A phenylalanine on a surface loop marks this site on holo-[acyl-carrier-protein] synthase from Metschnikowia. The binder is a nanobody, and both chains are numbered sequentially, without an antibody numbering scheme.

Target: MSMVKAIGVDMVKILRITRILQSTHRDRFLSKVLHKKELEVLARSNPERVLQFVAGSWAAKEAVFKTLDRKDQLRFQFRDWYRYNIEGKPNISRVDSFSSDQFLLSISHDGDHLITTVLRLE

Starting nanobody: QVQLVESGGGLVQAGDSLRLACAASGITSNIQLMGWFRQAPGKEREYIARILSDDDDTYYADSVKGRYTISRDNAKNTAYLQMNSLKPEDTANYYCAAKIVQQVGGLPLAIVYWGQGTQVTVSS

Predicted complex (target, then binder):
């Protein structure tokens, strides 16, 4: 039986991510935001997929942050979290954690904006 | 029904080595990670190591780093914990855990499963 603990929402302007990915800060940004496994996926992706994945992952991890208790927020690092798909549905979790908490993820975009919603269940 | 079964525990002397195995059965979907915990009598359970199922990414607690090595055999859905240079303070019941994706009410949830434990006793 799962109980809702929190909801987090984040919206990002995709052009902001575009500018970062075109800058000299690209690699530093990616290494801070993405988990090692996500970086491996990007190495095989075309530029358009890279942009959407990075923007979606940034917004998803921001939304996750908003669902965390204060103690966990203080130790939060974007690259500790991993976005993945299970049977076509997006999910996110802290890969090195055996916590029973679940983080359900929904992503939508329209035009230059992308929004993510995270529902934290215990 | 998913089950985790630990093996390889026993009584050894300080300085000895042991290898634990954790075999997962009843698996119908992907295992995300497998790991080991230990609990000495009267103490809280300690998270000591884990390995991701799709690469060699590992984690070790400071108390065992350099002495323990975790590995996996994905074909057998089994994780191994090689324990070297054992000390009396390593005496504990060792538990395997696995995080496995399951469909629950139509949702893909990562569920944590636990084994029953295997005792490791290190005499001085």
């Amino acid at each position: 039986m799962s109980m809702v603990k929190a909801i987090g929402v984040d919206m990002v302007k995709i052009l902001r991510i575009t500018r970062i990915l075109q800058s000299t800060h690209r690699d530093r940004f990616l290494s801070k935001v993405l988990h090692k496994k996500e970086l491996e996926v990007l190495a095989r992706s075309n530029p358009e997929r890279v942009l959407q994945f990075v923007a979606g992952s940034w917004a998803a991890k921001e939304a996750v942050f908003k669902t965390l208790d204060r103690k966990d927020q203080l130790r939060f690092q974007f690259r500790d979290w991993y976005r993945y798909n299970i049977e076509g549905k997006p999910n996110i979790s802290r890969v090195d954690s055996f916590s029973s908490d679940q983080f359900l993820l929904s992503i939508s975009h329209d035009g230059d904006h992308l929004i993510t919603t995270v529902l934290r269940l215990e | 029904q998913v089950q985790l079964v630990e093996s390889g525990g026993g009584l050894v002397q300080a300085g000895d080595s042991l290898r634990l195995a954790c075999a997962a059965s009843g698996i119908t979907s992907n295992i995300q990670l497998m790991g080991w915990f230990r609990q000495a009598p009267g103490k809280e359970r300690e998270y000591i190591a884990r390995i991701l199922s799709d690469d060699d990414d590992t984690y070790y607690a400071d108390s065992v780093k350099g002495r323990y090595t975790i590995s996996r055999d994905n074909a057998k859905n089994t994780a191994y914990l090689q324990m070297n240079s054992l000390k009396p303070e390593d005496t504990a019941n060792y538990y395997c855990a696995a995080k496995i994706v399951q469909q629950v009410g139509g949702l893909p949830l990562a569920i944590v499963y636990w084994g029953q434990g295997t005792q490791v006793t290190v005499s001085s």

Initially, binder Leu33, Phe37, Tyr47, Arg50, Ala97 and Val112 surround that phenylalanine, target Phe98. CDR2 reaches target Lys37, while CDR3 lies along target Ile86, Lys89 and Gln102. Every structure and binding outcome here is a prediction, with no affinity measurement behind it. All changes are to the binder, and each round is compared with the current lead.

## Round 1

Q: Is Val101Leu + Pro108Glu + Ala110Ser likely to hurt the interaction?

A: No, predicted binding stays about level, and the starting design remains the lead. The original CDR3 residues touch target Ile86, Lys89 and Gln102, but the variant's pose is too uncertain to show what replaces those contacts.

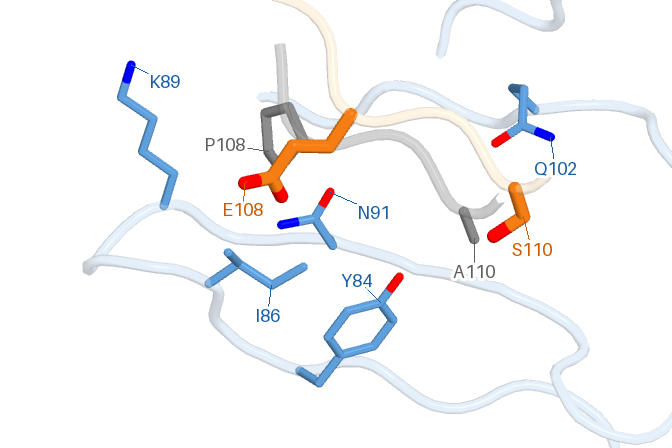
Pro108Glu and Ala110Ser near target Ile86, Lys89 and Gln102, with old side chains gray, new ones orange and target residues blue. Each close-up shows one of several predicted models, with close polar atoms joined by dashes; the text follows the consensus of the predictions, so the two can differ.

## Round 2

Q: Does Arg50Lys + Gly106Met + Ile111Leu improve binding?

A: No, it is predicted to be roughly neutral and is not kept. In CDR2, Lys50 still touches target Phe98 and adds a salt bridge to target Asp96. Position 106 loses its backbone hydrogen bond to target Lys89, and 111 stays peripheral. Gains and losses may cancel.

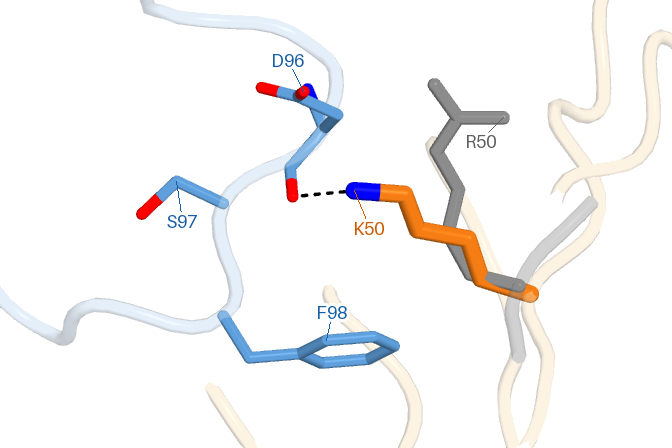
Arg50Lys beside target Asp96 and Phe98.

## Round 3

Q: Does Arg50Asn + Pro108Phe + Val112Tyr cost us any binding?

A: Yes, predicted binding falls, so we drop it. Arg50 and Val112 flank target Phe98, and Pro108 rests on target Ile86 and Lys89. With no reliable new pose, the cause remains open.

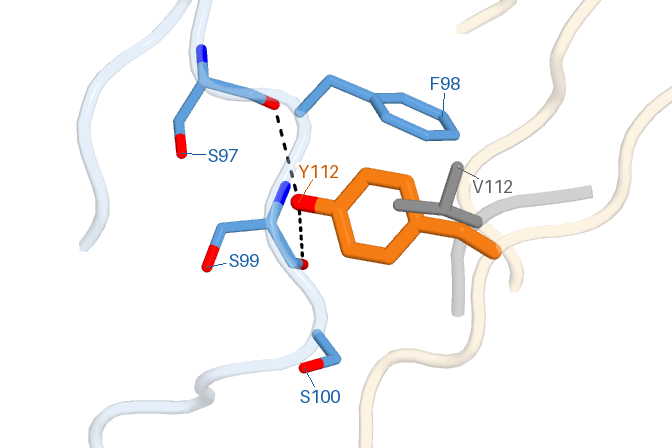
Val112Tyr beside target Phe98 and Ser100.

## Round 4

Q: Is Leu33Arg likely to weaken the interaction?

A: No, it is predicted to help and becomes the current lead. In CDR1, leucine only packs against target Phe98. Arginine keeps that contact and hydrogen-bonds to target Tyr82 and the backbone of target Arg94 and Ser97. Its long stem and polar tip seem to suit a loop offering both a ring and backbone oxygens.

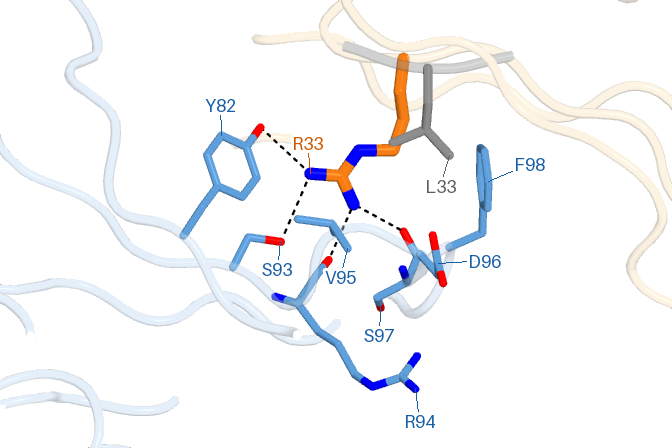
Leu33Arg among target Tyr82, Arg94, Ser97 and Phe98.

## Round 5

Q: Does Pro108Ala improve binding?

A: No, the prediction is about even, and the lead stands. Alanine keeps the contact with target Ile86 but loses target Lys89, suggesting that the proline ring contributes little.

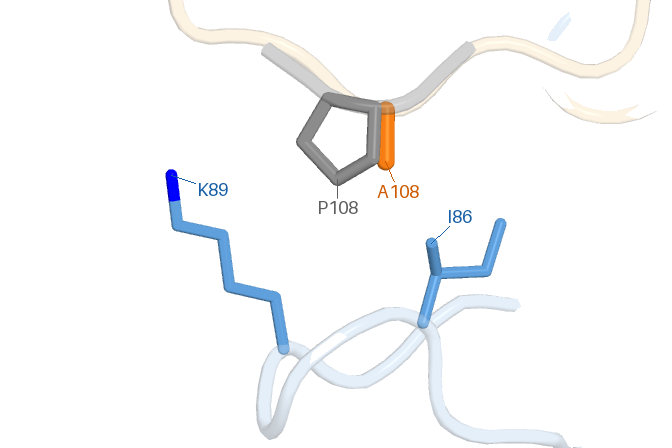
Pro108Ala near target Ile86 and Lys89.

## Round 6

Q: Does Leu52Tyr cost us anything?

A: No, it brings a large predicted gain and is carried forward. In the current lead, this CDR2 leucine touches only target Lys37. Tyrosine also packs against target Tyr82 and Val95, hydrogen-bonding to the former and to the latter's backbone. The ring probably fills spare space while its hydroxyl anchors it.

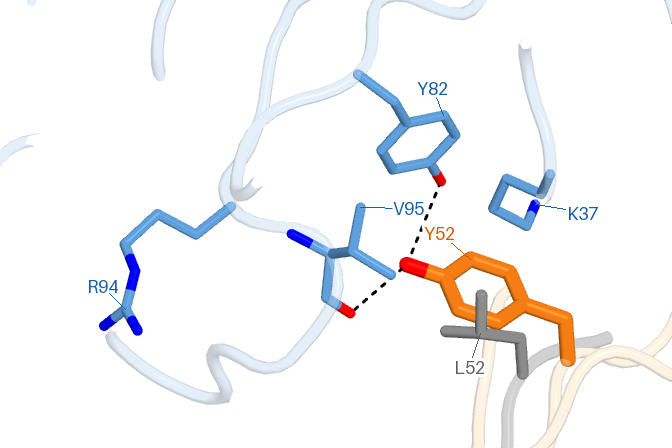
Leu52Tyr among target Lys37, Tyr82 and Val95.

## Round 7

Q: Would Asp57Glu + Lys99Leu + Leu109Asn be expected to hurt?

A: Yes, severely, and it is discarded. In the lead, Asp57 touches target Lys37, Lys99 meets target Phe98 and the neighboring backbone, and Leu109 lies against target Gln102. The variant has no dependable pose to reveal which change matters.

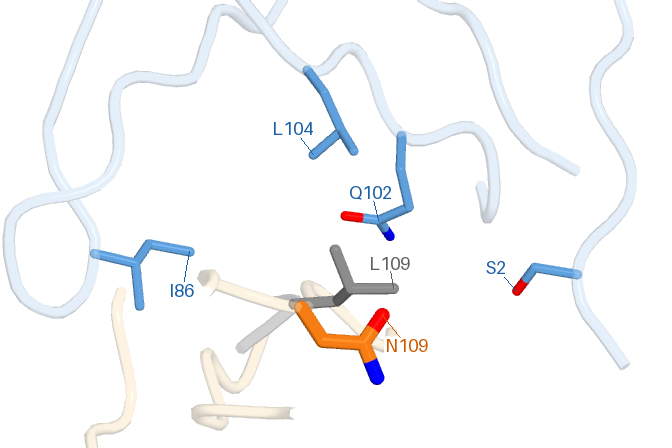
Leu109Asn near target Gln102 and Leu104, with the variant overlaid on the earlier design's pose.

## Round 8

Q: Does Arg33Lys + Gly35Asp + Leu107Gly improve binding?

A: No, predicted binding is much worse, and the lead stays. Arg33 grips the target loop, Gly35 grazes target Phe98, and Leu107 brushes target Leu104. A charge beside the phenyl ring could be costly, but the new pose is too doubtful to tell.

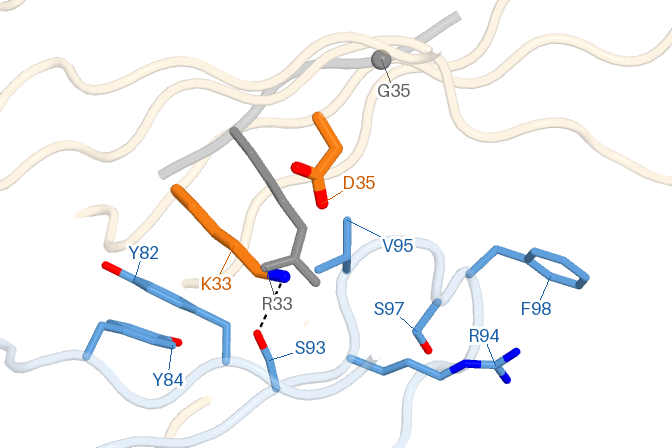
Arg33Lys and Gly35Asp near target Ser93, Ser97 and Phe98.

## Round 9

Q: Do we lose binding with Arg33Lys + Pro108Ala + Ala110Glu?

A: Yes, the prediction is weaker, so we set it aside. Lys33 still bonds to the loop backbone but loses arginine's hydrogen bond to target Ser93. Ala108 keeps only target Ile86. Glu110 adds hydrogen bonds to target Tyr84 and Ser93, while binder Asp55 nears the like-charged target Glu40. The new bonds apparently fail to compensate.

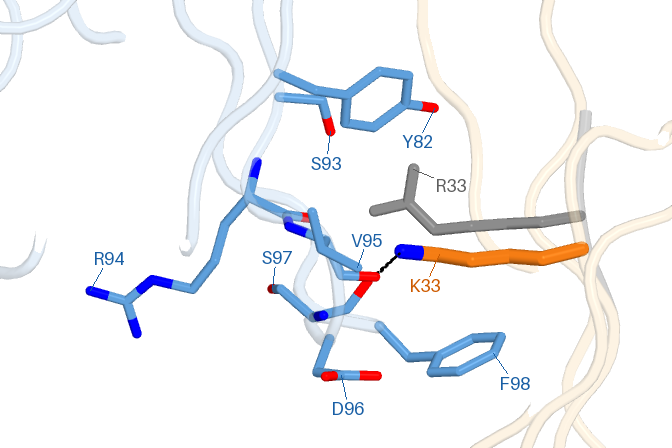
Arg33Lys beside target Ser93, Arg94, Val95 and Ser97.

## Round 10

Q: Is Arg33Ile + Tyr52Arg + Pro108Ala likely to hurt?

A: Yes, the predicted loss is large, and it is dropped. Ile33 touches target Phe98 but cannot make arginine's hydrogen bonds. Arg52 trades tyrosine's packing for a salt bridge with target Asp96. Since Pro108Ala was neutral alone, those two changes are the likelier causes.

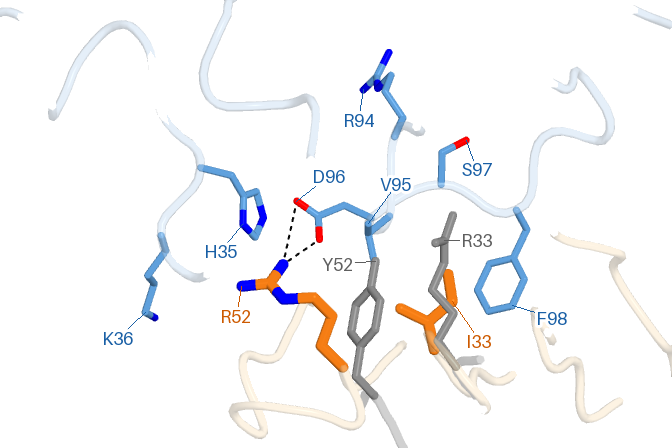
Arg33Ile and Tyr52Arg near target Val95, Asp96 and Phe98.

## Round 11

Q: Does Gln32Leu + Tyr59Met + Ile111Pro improve binding?

A: Yes, predicted binding improves, giving a new lead. The partners stay the same: target Tyr84 for position 32, target Asp96 for 59 and, faintly, target Gln102 for 111. Leucine may suit the aromatic neighbor, and proline may stiffen CDR3, but the contacts don't explain the gain.

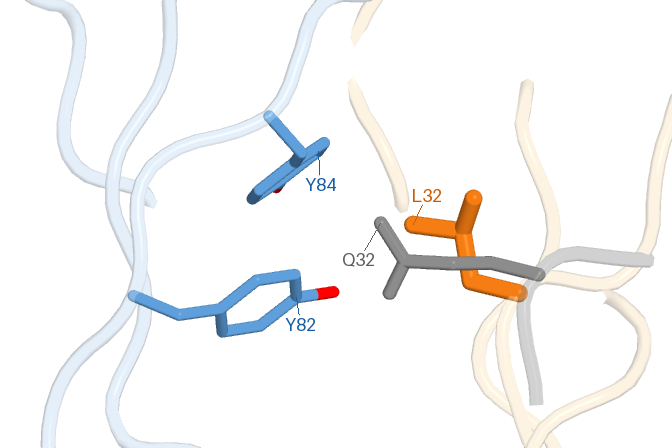
Gln32Leu beside target Tyr82 and Tyr84.

## Round 12

Q: Does Val101Pro + Gln103Ile + Pro108Ala cost us binding?

A: No, it gains predicted binding and takes the lead. Pro101 stays against target Ile86, and Ile103 replaces a hydrogen bond to target Glu87 with packing. Ala108 keeps its neighbors and adds a backbone hydrogen bond to target Asn91. Alanine alone was neutral earlier, so the changes may reshape CDR3 together.

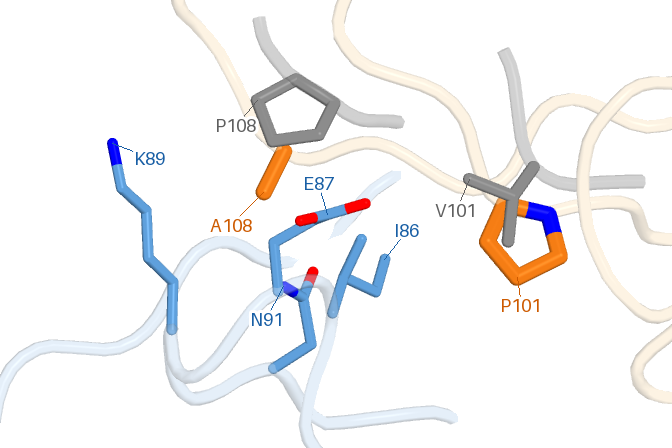
Pro108Ala and Val101Pro near target Ile86, Lys89 and Asn91.

## Round 13

Q: Should we expect Gly35Leu + Arg50Lys + Asp57Asn to hurt?

A: Yes, badly, and the lead is unchanged. By now Arg50 forms a salt bridge with target Asp96, and Asp57 with target Lys36. Asparagine removes the latter's charge, and leucine may crowd target Phe98, though no trustworthy pose confirms either explanation.

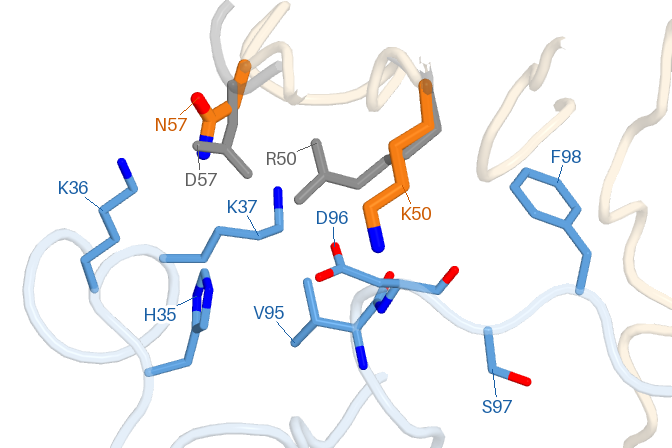
Arg50Lys and Asp57Asn near target Lys36 and Asp96, with the variant overlaid on the earlier design's pose.

## Round 14

Q: Does Arg50Lys + Gly106Pro + Leu109Ile improve binding?

A: No, predicted binding drops sharply, and we discard it. Arg50 holds target Asp96 and Phe98, Leu109 meets target Gln102 and Leu104, and Gly106 has no stable partner. Proline might distort CDR3, but the uncertain pose leaves this unresolved.

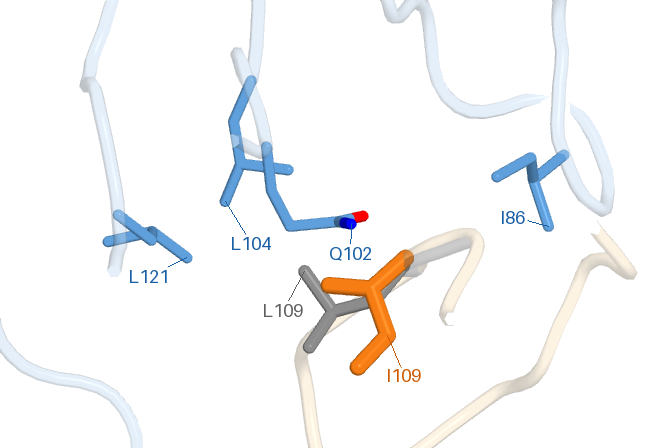
Leu109Ile near target Gln102 and Leu104.

## Round 15

Q: Does Arg50Ile cost us anything?

A: Yes, a great deal of predicted binding, so arginine stays. Isoleucine touches target Asp96 and Phe98 but cannot form the salt bridge, and framework Tyr47 loses contact with both. Arginine seems to supply charge while supporting its neighbor.

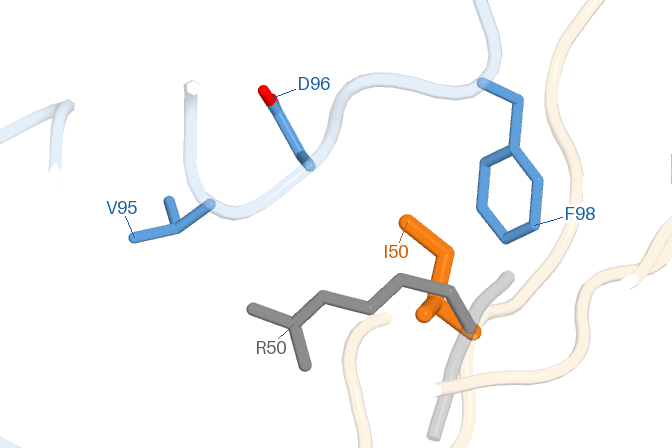
Arg50Ile beside target Asp96 and Phe98.

## Round 16

Q: Is Arg50Tyr + Asp55Glu + Leu107Phe likely to weaken the interaction?

A: Yes, it is predicted to be far weaker and is not kept. Tyrosine removes the charge facing target Asp96, glutamate lengthens a partner of target Lys37, and phenylalanine adds bulk near target Leu104. The pose is unreliable, but round 15 makes position 50 a suspect.

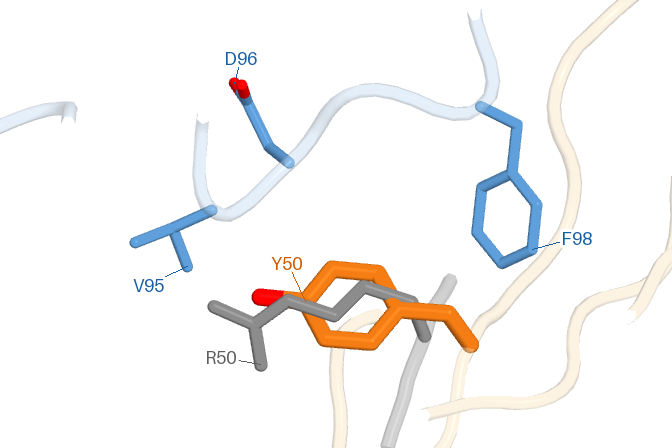
Arg50Tyr near target Asp96 and Phe98.

## Round 17

Q: Does Arg33Leu + Tyr52Ser + Ala110Gly improve binding?

A: No, predicted binding is far worse, and the lead holds. Leu33 packs against target Val95 and Phe98 without arginine's hydrogen bonds. Ser52 gives up tyrosine's contacts and only skims target Lys37. Gly110 retains the backbone bond to target Gln102, so the first two changes probably dominate.

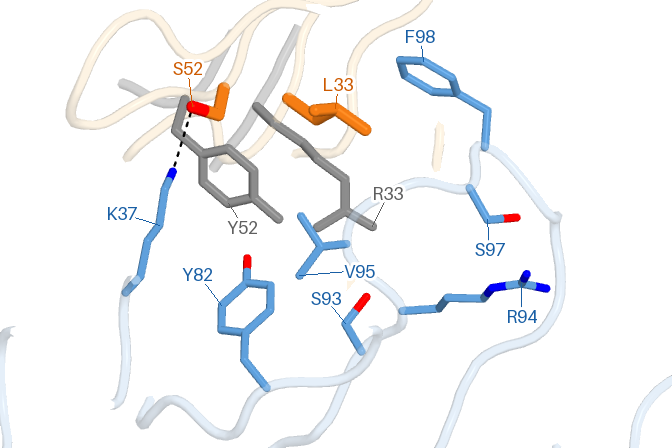
Arg33Leu and Tyr52Ser near target Lys37, Val95 and Phe98.

## Round 18

Q: Is there a cost to Gly35Asn?

A: Yes, the predicted loss is large, so glycine stays. Gly35 makes only glancing contact with target Phe98, and the variant has no convincing pose. Aspartate and leucine here also accompanied large losses, suggesting there is little room for a side chain.

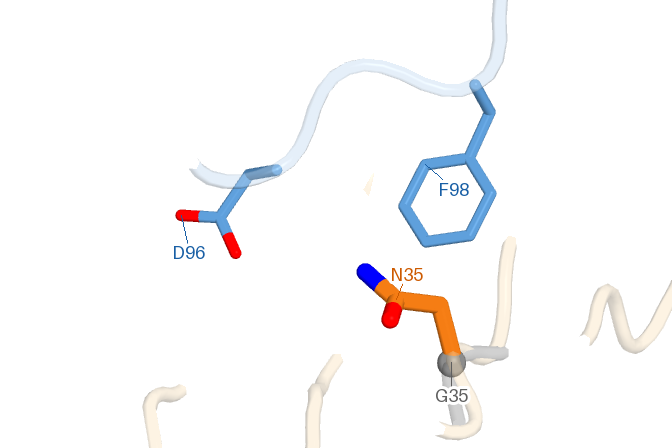
Gly35Asn near target Asp96 and Phe98.

## What this target wants

The best design comes from round 12 and carries Gln32Leu + Leu33Arg + Leu52Tyr + Tyr59Met + Val101Pro + Gln103Ile + Pro108Ala + Ile111Pro. Its interface is confidently modelled, and its predicted binding far exceeds the starting design's.

Final nanobody: QVQLVESGGGLVQAGDSLRLACAASGITSNILRMGWFRQAPGKEREYIARIYSDDDDTMYADSVKGRYTISRDNAKNTAYLQMNSLKPEDTANYYCAAKIPQIVGGLALAPVYWGQGTQVTVSS

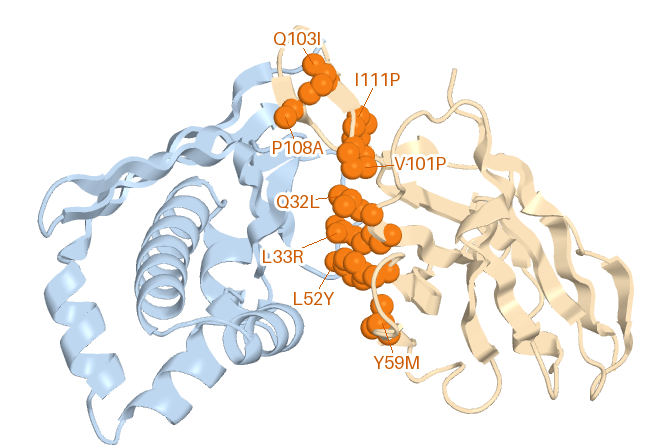
The final complex, with the target pale blue, the binder pale orange and side chains that differ from the start as orange spheres.

The predictions favor enclosing target Phe98 with binder Phe37, Tyr47, Ala97 and Val112, with glycine at 35 apparently leaving room. Around it, they favor arginine at 33 to hydrogen-bond with the target loop, arginine at 50 to pair with target Asp96, and tyrosine at 52 to span target Lys37, Tyr82 and Val95.

With less direct evidence, they favor aspartates at binder 54, 55 and 57 facing target Lys36 and Lys37, and nonpolar CDR3 residues around target Ile86 with backbone bonds to target Asn91 and Gln102. They argue against adding a side chain at 35, removing the positive charge at 33 or 50, or giving up the ring at 52.